# Binding a Planktothrix 2Fe-2S protein with an antibody Fv

How does an antibody grip a surface built largely from loops and small side chains? This site on a 2Fe-2S iron-sulfur cluster-binding protein from Planktothrix presents a loop rich in cysteine and serine, flanked by a proline-containing stretch and a short, charged helix. A binder must deal with exposed backbone, nonpolar surface and charge all at once.

Target sequence: MDLTSSDSEINSQNNTPEIPVKTATIVFAKSGKTITCTENELILDVAEREGIPIPSSCRSGNCGTCQQKLIEGQIQYNNNPDAAKDLEPGMILTCSAQAINTVVIDA

Starting Fv: VH: EVQLVESGGGLVQPGGSLRLSCSASGFDLSGYEMHWVRQVPGKGLVWISFTHPGGSGTAYADSVRGRFIISRDNAKNTLYLEMNNLRGEDTAVYYCARFRLIRLDWGQGTLVTVSS VL: DIQLTQSPDSLAVSLGERATINCKSSQSLTFSYNDQNFLNWYQQRPGQPPRLLIHWGSKRASGVPDRFSGSGFGTDFTLTITSLQAEDVAIYYCQQALSDRWTFGQGTKLEIK

Predicted structure:
Amino acid sequence: MDLTSSDSEINSQNNTPEIPVKTATIVFAKSGKTITCTENELILDVAEREGIPIPSSCRSGNCGTCQQKLIEGQIQYNNNPDAAKDLEPGMILTCSAQAINTVVIDA
Amino acid sequence: EVQLVESGGGLVQPGGSLRLSCSASGFDLSGYEMHWVRQVPGKGLVWISFTHPGGSGTAYADSVRGRFIISRDNAKNTLYLEMNNLRGEDTAVYYCARFRLIRLDWGQGTLVTVSS
Amino acid sequence: DIQLTQSPDSLAVSLGERATINCKSSQSLTFSYNDQNFLNWYQQRPGQPPRLLIHWGSKRASGVPDRFSGSGFGTDFTLTITSLQAEDVAIYYCQQALSDRWTFGQGTKLEIK
């Protein structure tokens, strides 16, 4: 049964991701843009592809150049930057931050 | 507790070479953008070079490009500046600096004198 | 590169009086709507490395006395020293951190009149 074997392989490789990734929404409040993305995307990367200016330098988080204010929602860091512990309240390191569900960024 | 200690400065003739070291303590160098800045005695501060945490991003001021090489050894927690083809105008105190949360943490500096 | 110009190049101020140092940038150093200014001020006493006084345009670094304050927006920034003391004799530098190719103002020498 040629079709069953091909369909099974194609379906396993093509149509079923091994690790599902939840969607996320980032509201860039000052730019007036709302972007749908995935929870594994970095907020800075999303901003850059959408033409929303956020400064960056080291992209490891620790230099702090990418800091923006989180107005609402929650984030997680992909690499746990050491400098995050010394941020002023409400600030996030967008070069290392991933959105959880919906976030509002003052950018 | 965070300290940066520069060493390797000294007297060198024009055309000579030196390698400066910056020993870091109180933090892991590997996670930080690091810089070199120099100051000619009696003059202002001038940026020379940076390296990004991964070592892939580097930049140099025009006055040193092609002659100076910034590098790091994360296992030794040490930043380096290899200085080649030294000139009289390279005479300065050389500082290493850590860039963290938009702030600079400075070392004490090491003096390089280029003279015959 | 972003150019920073300080004024004056030097000033002499009586003990207990007020000193004002200006820094003008060739480009805006204000990038965010929350008034984040990528401008730092440093003090350098003779024979010492620079010491951070002010970061983010206006925030005093740890251990810096209240008589030091920073203000400004866009391209124009000011360091103010009130109640000047003998230990404040130093050269003061502004520095931009918006670009990682840092630039410094030329320095302002502060003396006691």

Nothing here is measured at the bench: the structures are computed, and each effect is judged from the predicted interface. HC and LC mark the antibody's heavy and light chains, each numbered sequentially rather than by an antibody convention. Every mutant is made from, and compared with, the template, meaning the best design so far.

## LC Y33E

LC Y33, in CDR-L1, rests against target K30. The Y33E mutant is predicted to bind about as well as the template does.

Glutamate only grazes the lysine, and LC W56 loses its contact with target Q67. Opposite charges placed near each other do not necessarily form a salt bridge. The template keeps its tyrosine.

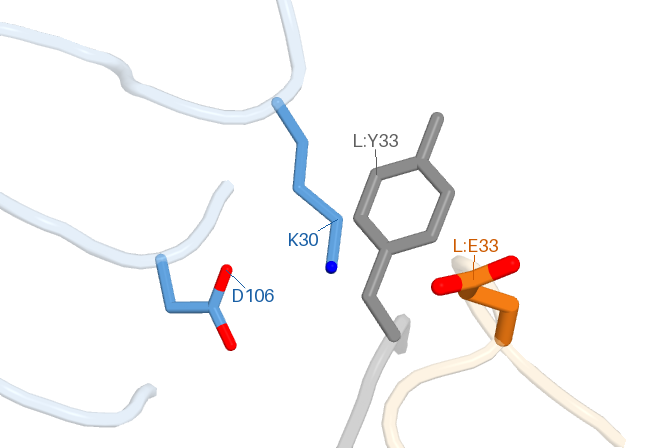
LC Y33E beside target K30 and D106, with the old side chain in gray, the new one in orange and target residues in blue. These views use one predicted model apiece and draw its polar contacts as dashes; only those that persist from model to model count as bonds in the text.

## HC L101R

HC L101, in CDR-H3, pairs its backbone with that of target N62 and C63, while its side chain lies against target A83 and D86. Predicted binding after L101R is greatly reduced.

The arginine cannot be placed with confidence, so its contacts are unknown. Plausibly, a long, charged side chain does not fit where leucine sits, even with an aspartate nearby. Leucine stays.

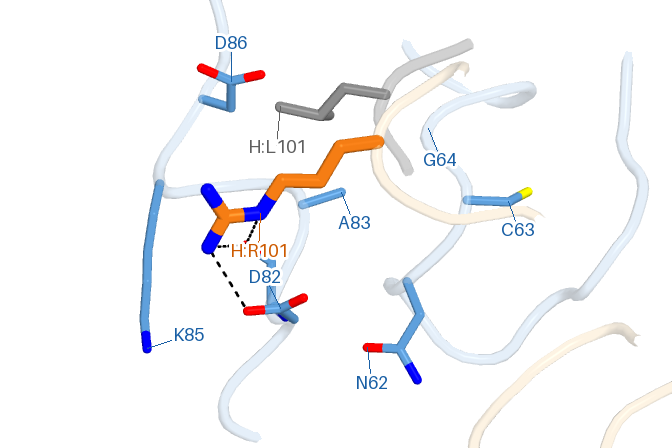
HC L101R among target residues including N62, C63, A83 and D86.

## HC F99W + LC D100Y

HC F99, in CDR-H3, touches target C63, and LC D100, in CDR-L3, hydrogen-bonds to target S57. Together, these mutations lower the predicted affinity.

Tryptophan still meets target C63, but tyrosine finds no stable partner, and HC G31 loses its backbone bond to target S60. Lost hydrogen bonds or added bulk could be responsible. Neither mutation is kept.

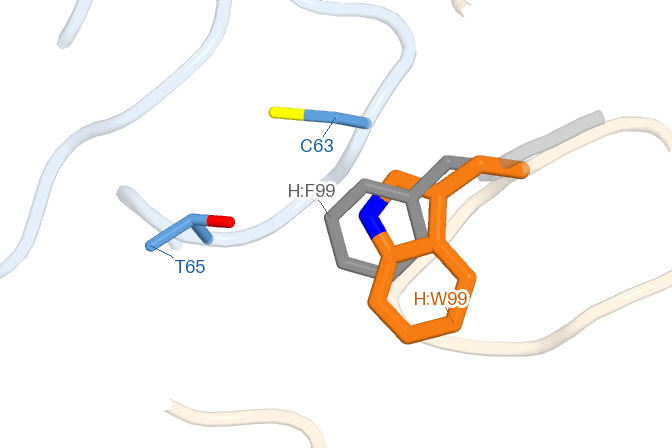
HC F99W beside target C63 and T65.

## LC F31H + LC N34S

In CDR-L1, LC F31 covers target P53, I54 and P55, while LC N34 brushes target K30 and D106. This mutant is expected to bind less avidly than the template.

Of the three nonpolar contacts, histidine retains only target P55, and serine just reaches target K30 and Q68. LC W56 also leaves target Q67. A smaller, more polar ring probably suits the proline patch less well, although the serine may contribute. The template is unchanged.

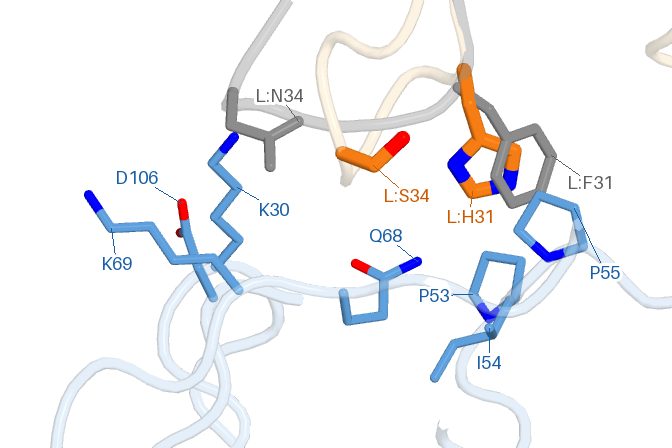
LC F31H + LC N34S with target residues including K30, P53, I54, P55 and D106.

## HC Y32E + HC I102L

HC Y32, in CDR-H1, lies against target N62 and hydrogen-bonds to target D82. HC I102, in CDR-H3, makes a backbone bond with target C63 and touches target G64 and T65. Modelled binding after both mutations is reduced.

Leucine preserves the isoleucine's contacts, whereas glutamate loses the bond to target D82. Elsewhere, HC H52 gains target S57 and HC R100 stops packing against target D86. The pair cannot tell us how the cost divides, and it is dropped.

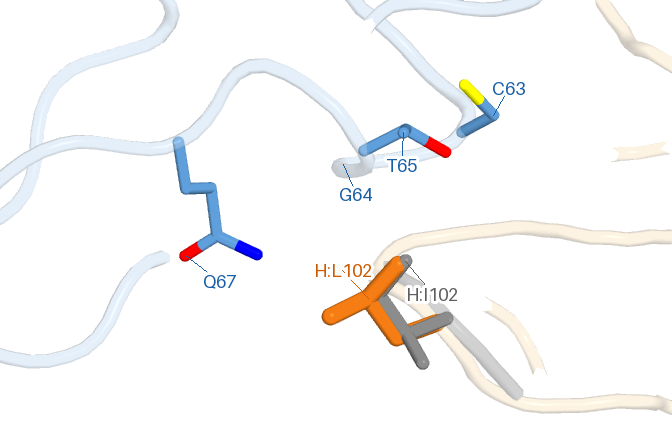
HC I102L beside target C63, G64, T65 and Q67.

## HC Y32E

Now only HC Y32, the partner of target N62 and D82, is replaced. On its own, Y32E lowers the computed affinity.

Glutamate hydrogen-bonds to target N62 but sits close to target D82, and neighbouring HC residues lose their bonds to target S57 and S60. The likely problem is that a hydrogen-bond donor has become a negative charge facing another negative charge. Tyrosine stays.

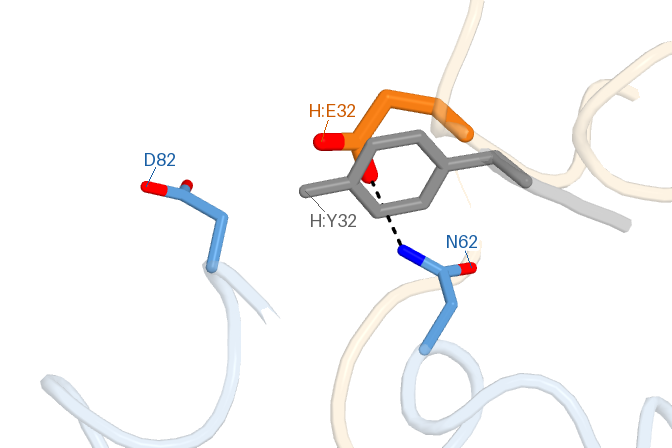
HC Y32E beside target N62 and D82.

## HC G31K + HC E33T

In CDR-H1, the backbone of HC G31 bonds to target S60 and N62, while HC E33 bonds to target S57 and the backbone of target C58. The mutant is predicted to bind more avidly than the template.

Lysine keeps the backbone bond to target N62 and forms a salt bridge with target D82, which gives up its bonds to HC Y32 and HC R100. Threonine scarcely reaches target C58, while LC N34 gains a bond to the backbone of target D106. Adding a positive charge and removing a negative one may suit this acidic neighbourhood, but neither mutation is tested alone. Both enter the template.

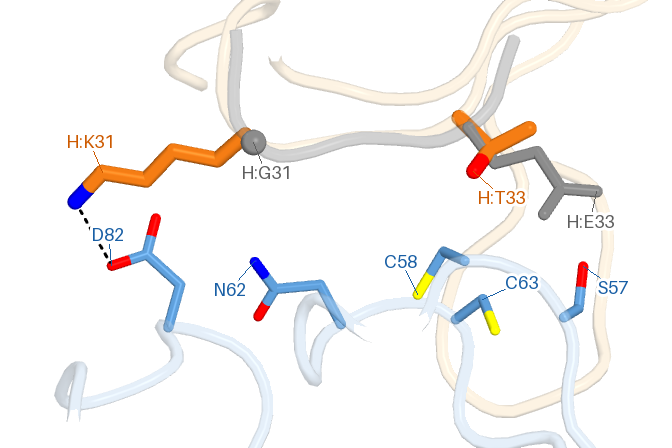
HC G31K + HC E33T with target S57, C58, N62, C63 and D82.

## HC K31E + HC L101F

HC K31 now pairs with target D82, and HC L101 nestles against target A83, D86 and L87. Predicted binding after these two mutations is sharply reduced.

Both positions keep their backbone bonds, but glutamate loses the salt bridge and phenylalanine loses target A83. HC R100 regains its salt bridge to target D82 yet stops packing against the helix. Charge reversal and crowding by the ring are both plausible causes. Neither mutation is carried forward.

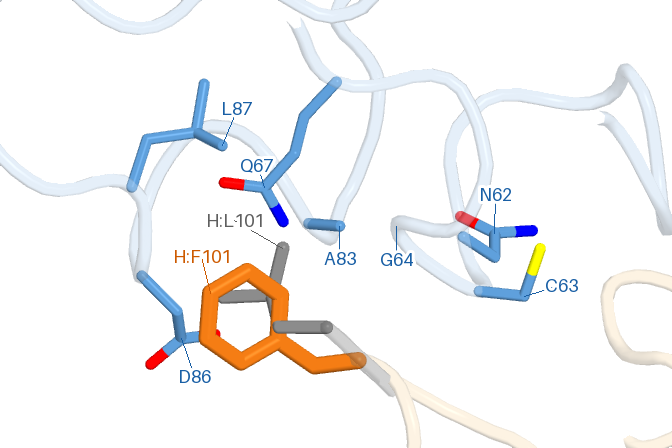
HC L101F among target residues including N62, C63, A83, D86 and L87.

## HC I102L

In this template, HC I102 bonds to the backbone of target C63 and touches target T65. Exchanging it for leucine lowers the modelled affinity.

Leucine keeps both contacts and adds target G64, so local contacts do not explain the result. Farther away, CDR-L1 loses contacts with target S31, D106 and A107. Perhaps isoleucine's branch at the beta carbon helps set the loop's shape and how the Fv sits. Isoleucine stays.

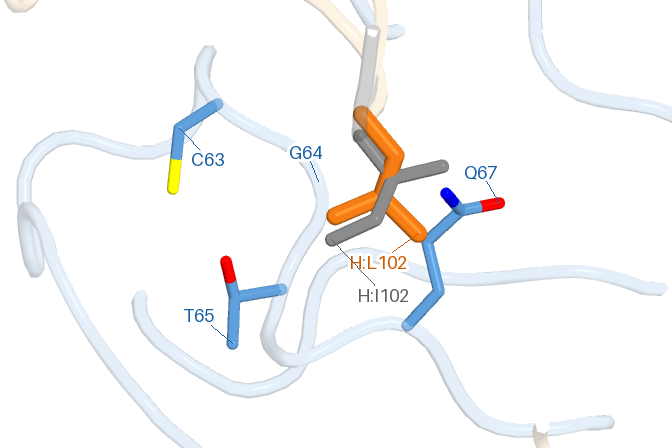
HC I102L with target C63, G64, T65 and Q67.

## LC W102L

LC W102, in CDR-L3, has no persistent contact with the target. The W102L mutant is expected to bind more avidly than the template.

Leucine has no such contact either, and packing is lost between HC I102 and target T65 and between LC D100 and target S57. The contacts do not explain the gain, though a smaller residue might let nearby loops settle differently. The mutation joins the template.

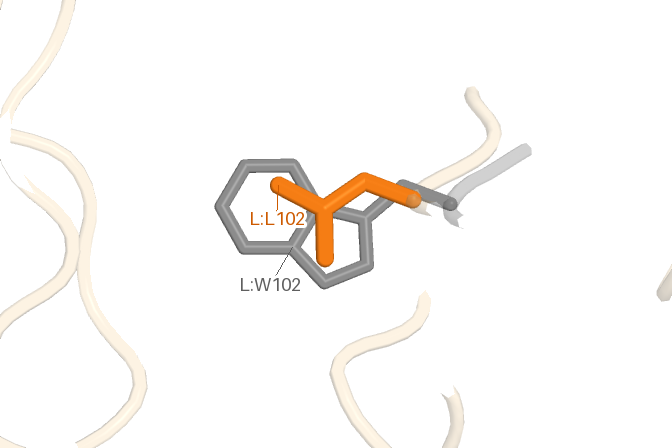
LC W102L, with no target residue near enough to be drawn.

## HC Y32W

HC Y32 now touches only target N62. Predicted binding after Y32W is essentially unchanged.

The larger ring also reaches target D82 and A83, but HC R100 loses its packing against target A83 and D86. One set of contacts seems to replace another. The template retains tyrosine.

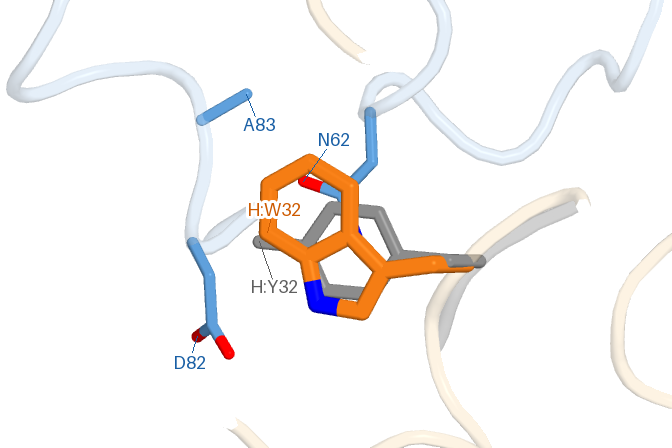
HC Y32W beside target N62, D82 and A83.

## HC I102T + LC A97I

HC I102 holds its backbone bond to target C63 and lies against target G64, while LC A97, in CDR-L3, grazes target T65. These mutations together raise the predicted affinity.

Threonine keeps those HC contacts and adds target T65, which LC F38 releases. The new LC isoleucine still only skims that residue. Threonine preserves beta branching in a smaller, more polar form that may suit this loop, but either mutation could supply the gain. Both enter the template.

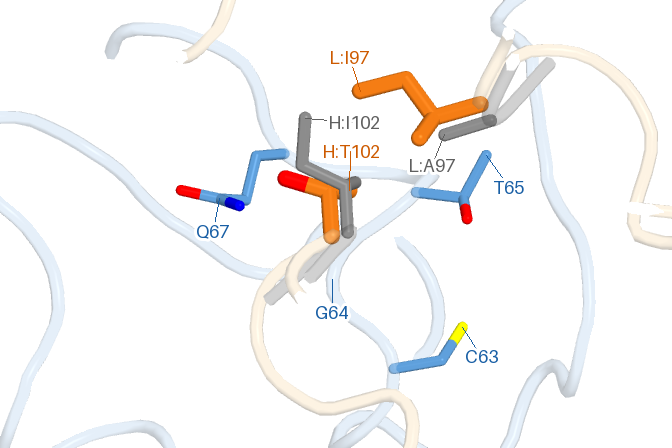
HC I102T + LC A97I with target C63, G64, T65 and Q67.

## HC F99Y + LC F38T

HC F99 sits against target C63, and LC F38, in CDR-L1, against target P55. This mutant is predicted to bind far less avidly than the template.

Tyrosine keeps its contact, but threonine has no lasting one. LC F31 loses target Q68 and LC N34 loses its bond to target D106, and new bonds to target S57 evidently do not compensate. Removing the LC ring may unsettle CDR-L1, although the added HC hydroxyl could also be costly. Both phenylalanines stay.

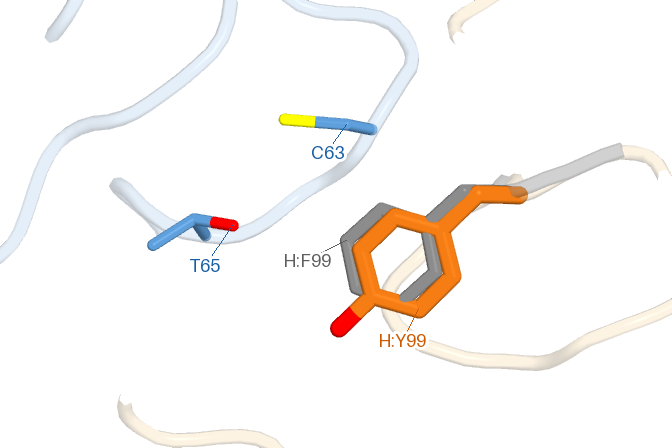
HC F99Y beside target C63 and T65.

## HC Y32W + LC N34I

HC Y32 touches target N62, while LC N34 by now hydrogen-bonds to target Q68 and the backbone of target D106. Computed binding after this pair is greatly reduced.

Tryptophan again gains helix contacts as HC R100 loses them. Isoleucine touches target A107, but its side chain cannot make hydrogen bonds. Since HC Y32W is neutral on an earlier template, losing the asparagine is the likelier cause, though it is not tested alone. The pair is dropped.

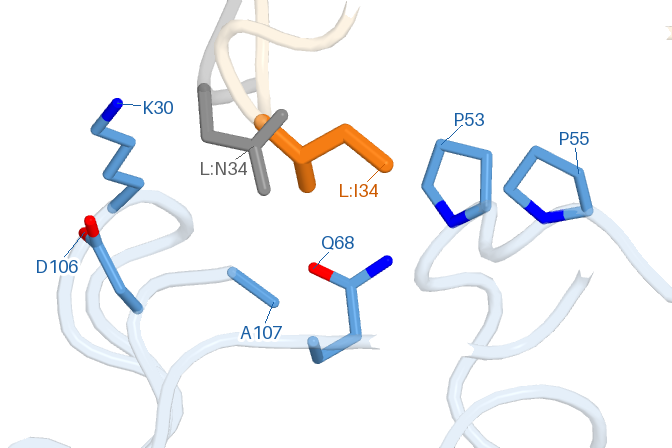
LC N34I among target residues including Q68, D106 and A107.

## HC T102H

HC T102 bonds to the backbone of target C63 and fits against target G64 and T65. Histidine here lowers the predicted affinity.

The backbone bond survives, but both packing contacts disappear, and LC F31 loses target Q68. The ring, bulkier and lacking a beta branch, probably fits this stretch less well. Threonine stays.

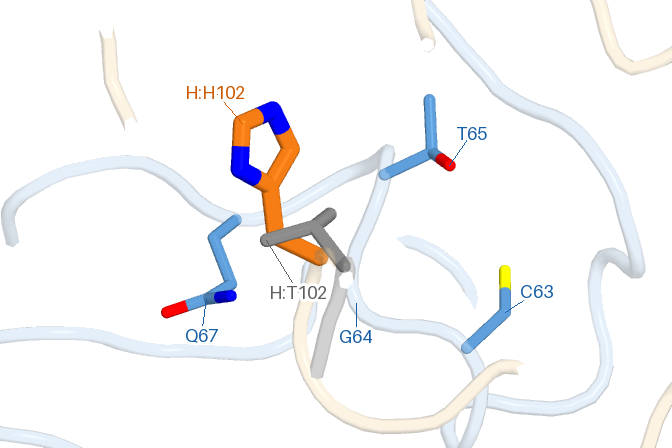
HC T102H beside target C63, G64, T65 and Q67.

## The resulting design

The best design carries HC G31K + HC E33T + HC I102T + LC A97I + LC W102L, and its predicted binding is far better than that of the starting Fv.

Final Fv: VH: EVQLVESGGGLVQPGGSLRLSCSASGFDLSKYTMHWVRQVPGKGLVWISFTHPGGSGTAYADSVRGRFIISRDNAKNTLYLEMNNLRGEDTAVYYCARFRLTRLDWGQGTLVTVSS VL: DIQLTQSPDSLAVSLGERATINCKSSQSLTFSYNDQNFLNWYQQRPGQPPRLLIHWGSKRASGVPDRFSGSGFGTDFTLTITSLQAEDVAIYYCQQILSDRLTFGQGTKLEIK

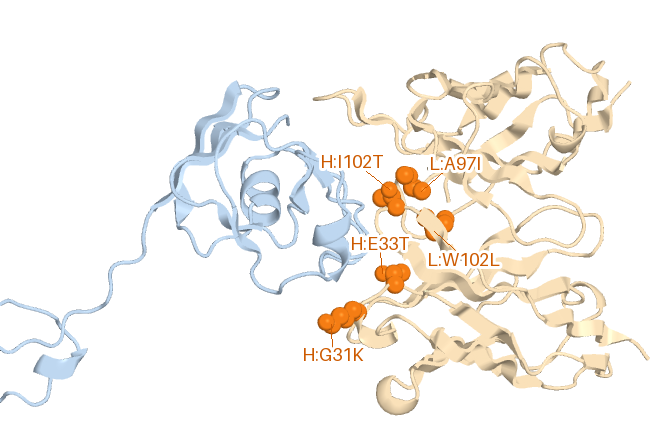
The whole final complex, with the target in pale blue, the binder in pale orange and side chains that differ from the start as orange spheres.

## What this target wants from a binder

The confidently predicted final interface centres on backbone bonds from HC L101 and HC T102 to the target's N62–C63 segment. The predictions favor leucine at HC 101, facing the helix, and a compact, beta-branched residue at HC 102.

Near target D82, they favor lysine at HC 31 together with threonine at HC 33, although the lysine's salt bridge is absent from the final model. HC 32 accepts tyrosine or tryptophan.

On the light chain, they favor phenylalanines at LC 31 and LC 38 over the target's proline patch, and asparagine at LC 34 to bond with target Q68 and D106. These preferences rest on paired mutations, as do those for HC F99 and LC I97. Leucine is favored over tryptophan at LC 102 despite making no steady contact.

The predictions argue against acidic residues facing target D82, arginine and possibly phenylalanine at HC 101, leucine or histidine at HC 102, and stripping CDR-L1 of its phenylalanine rings or hydrogen bonds.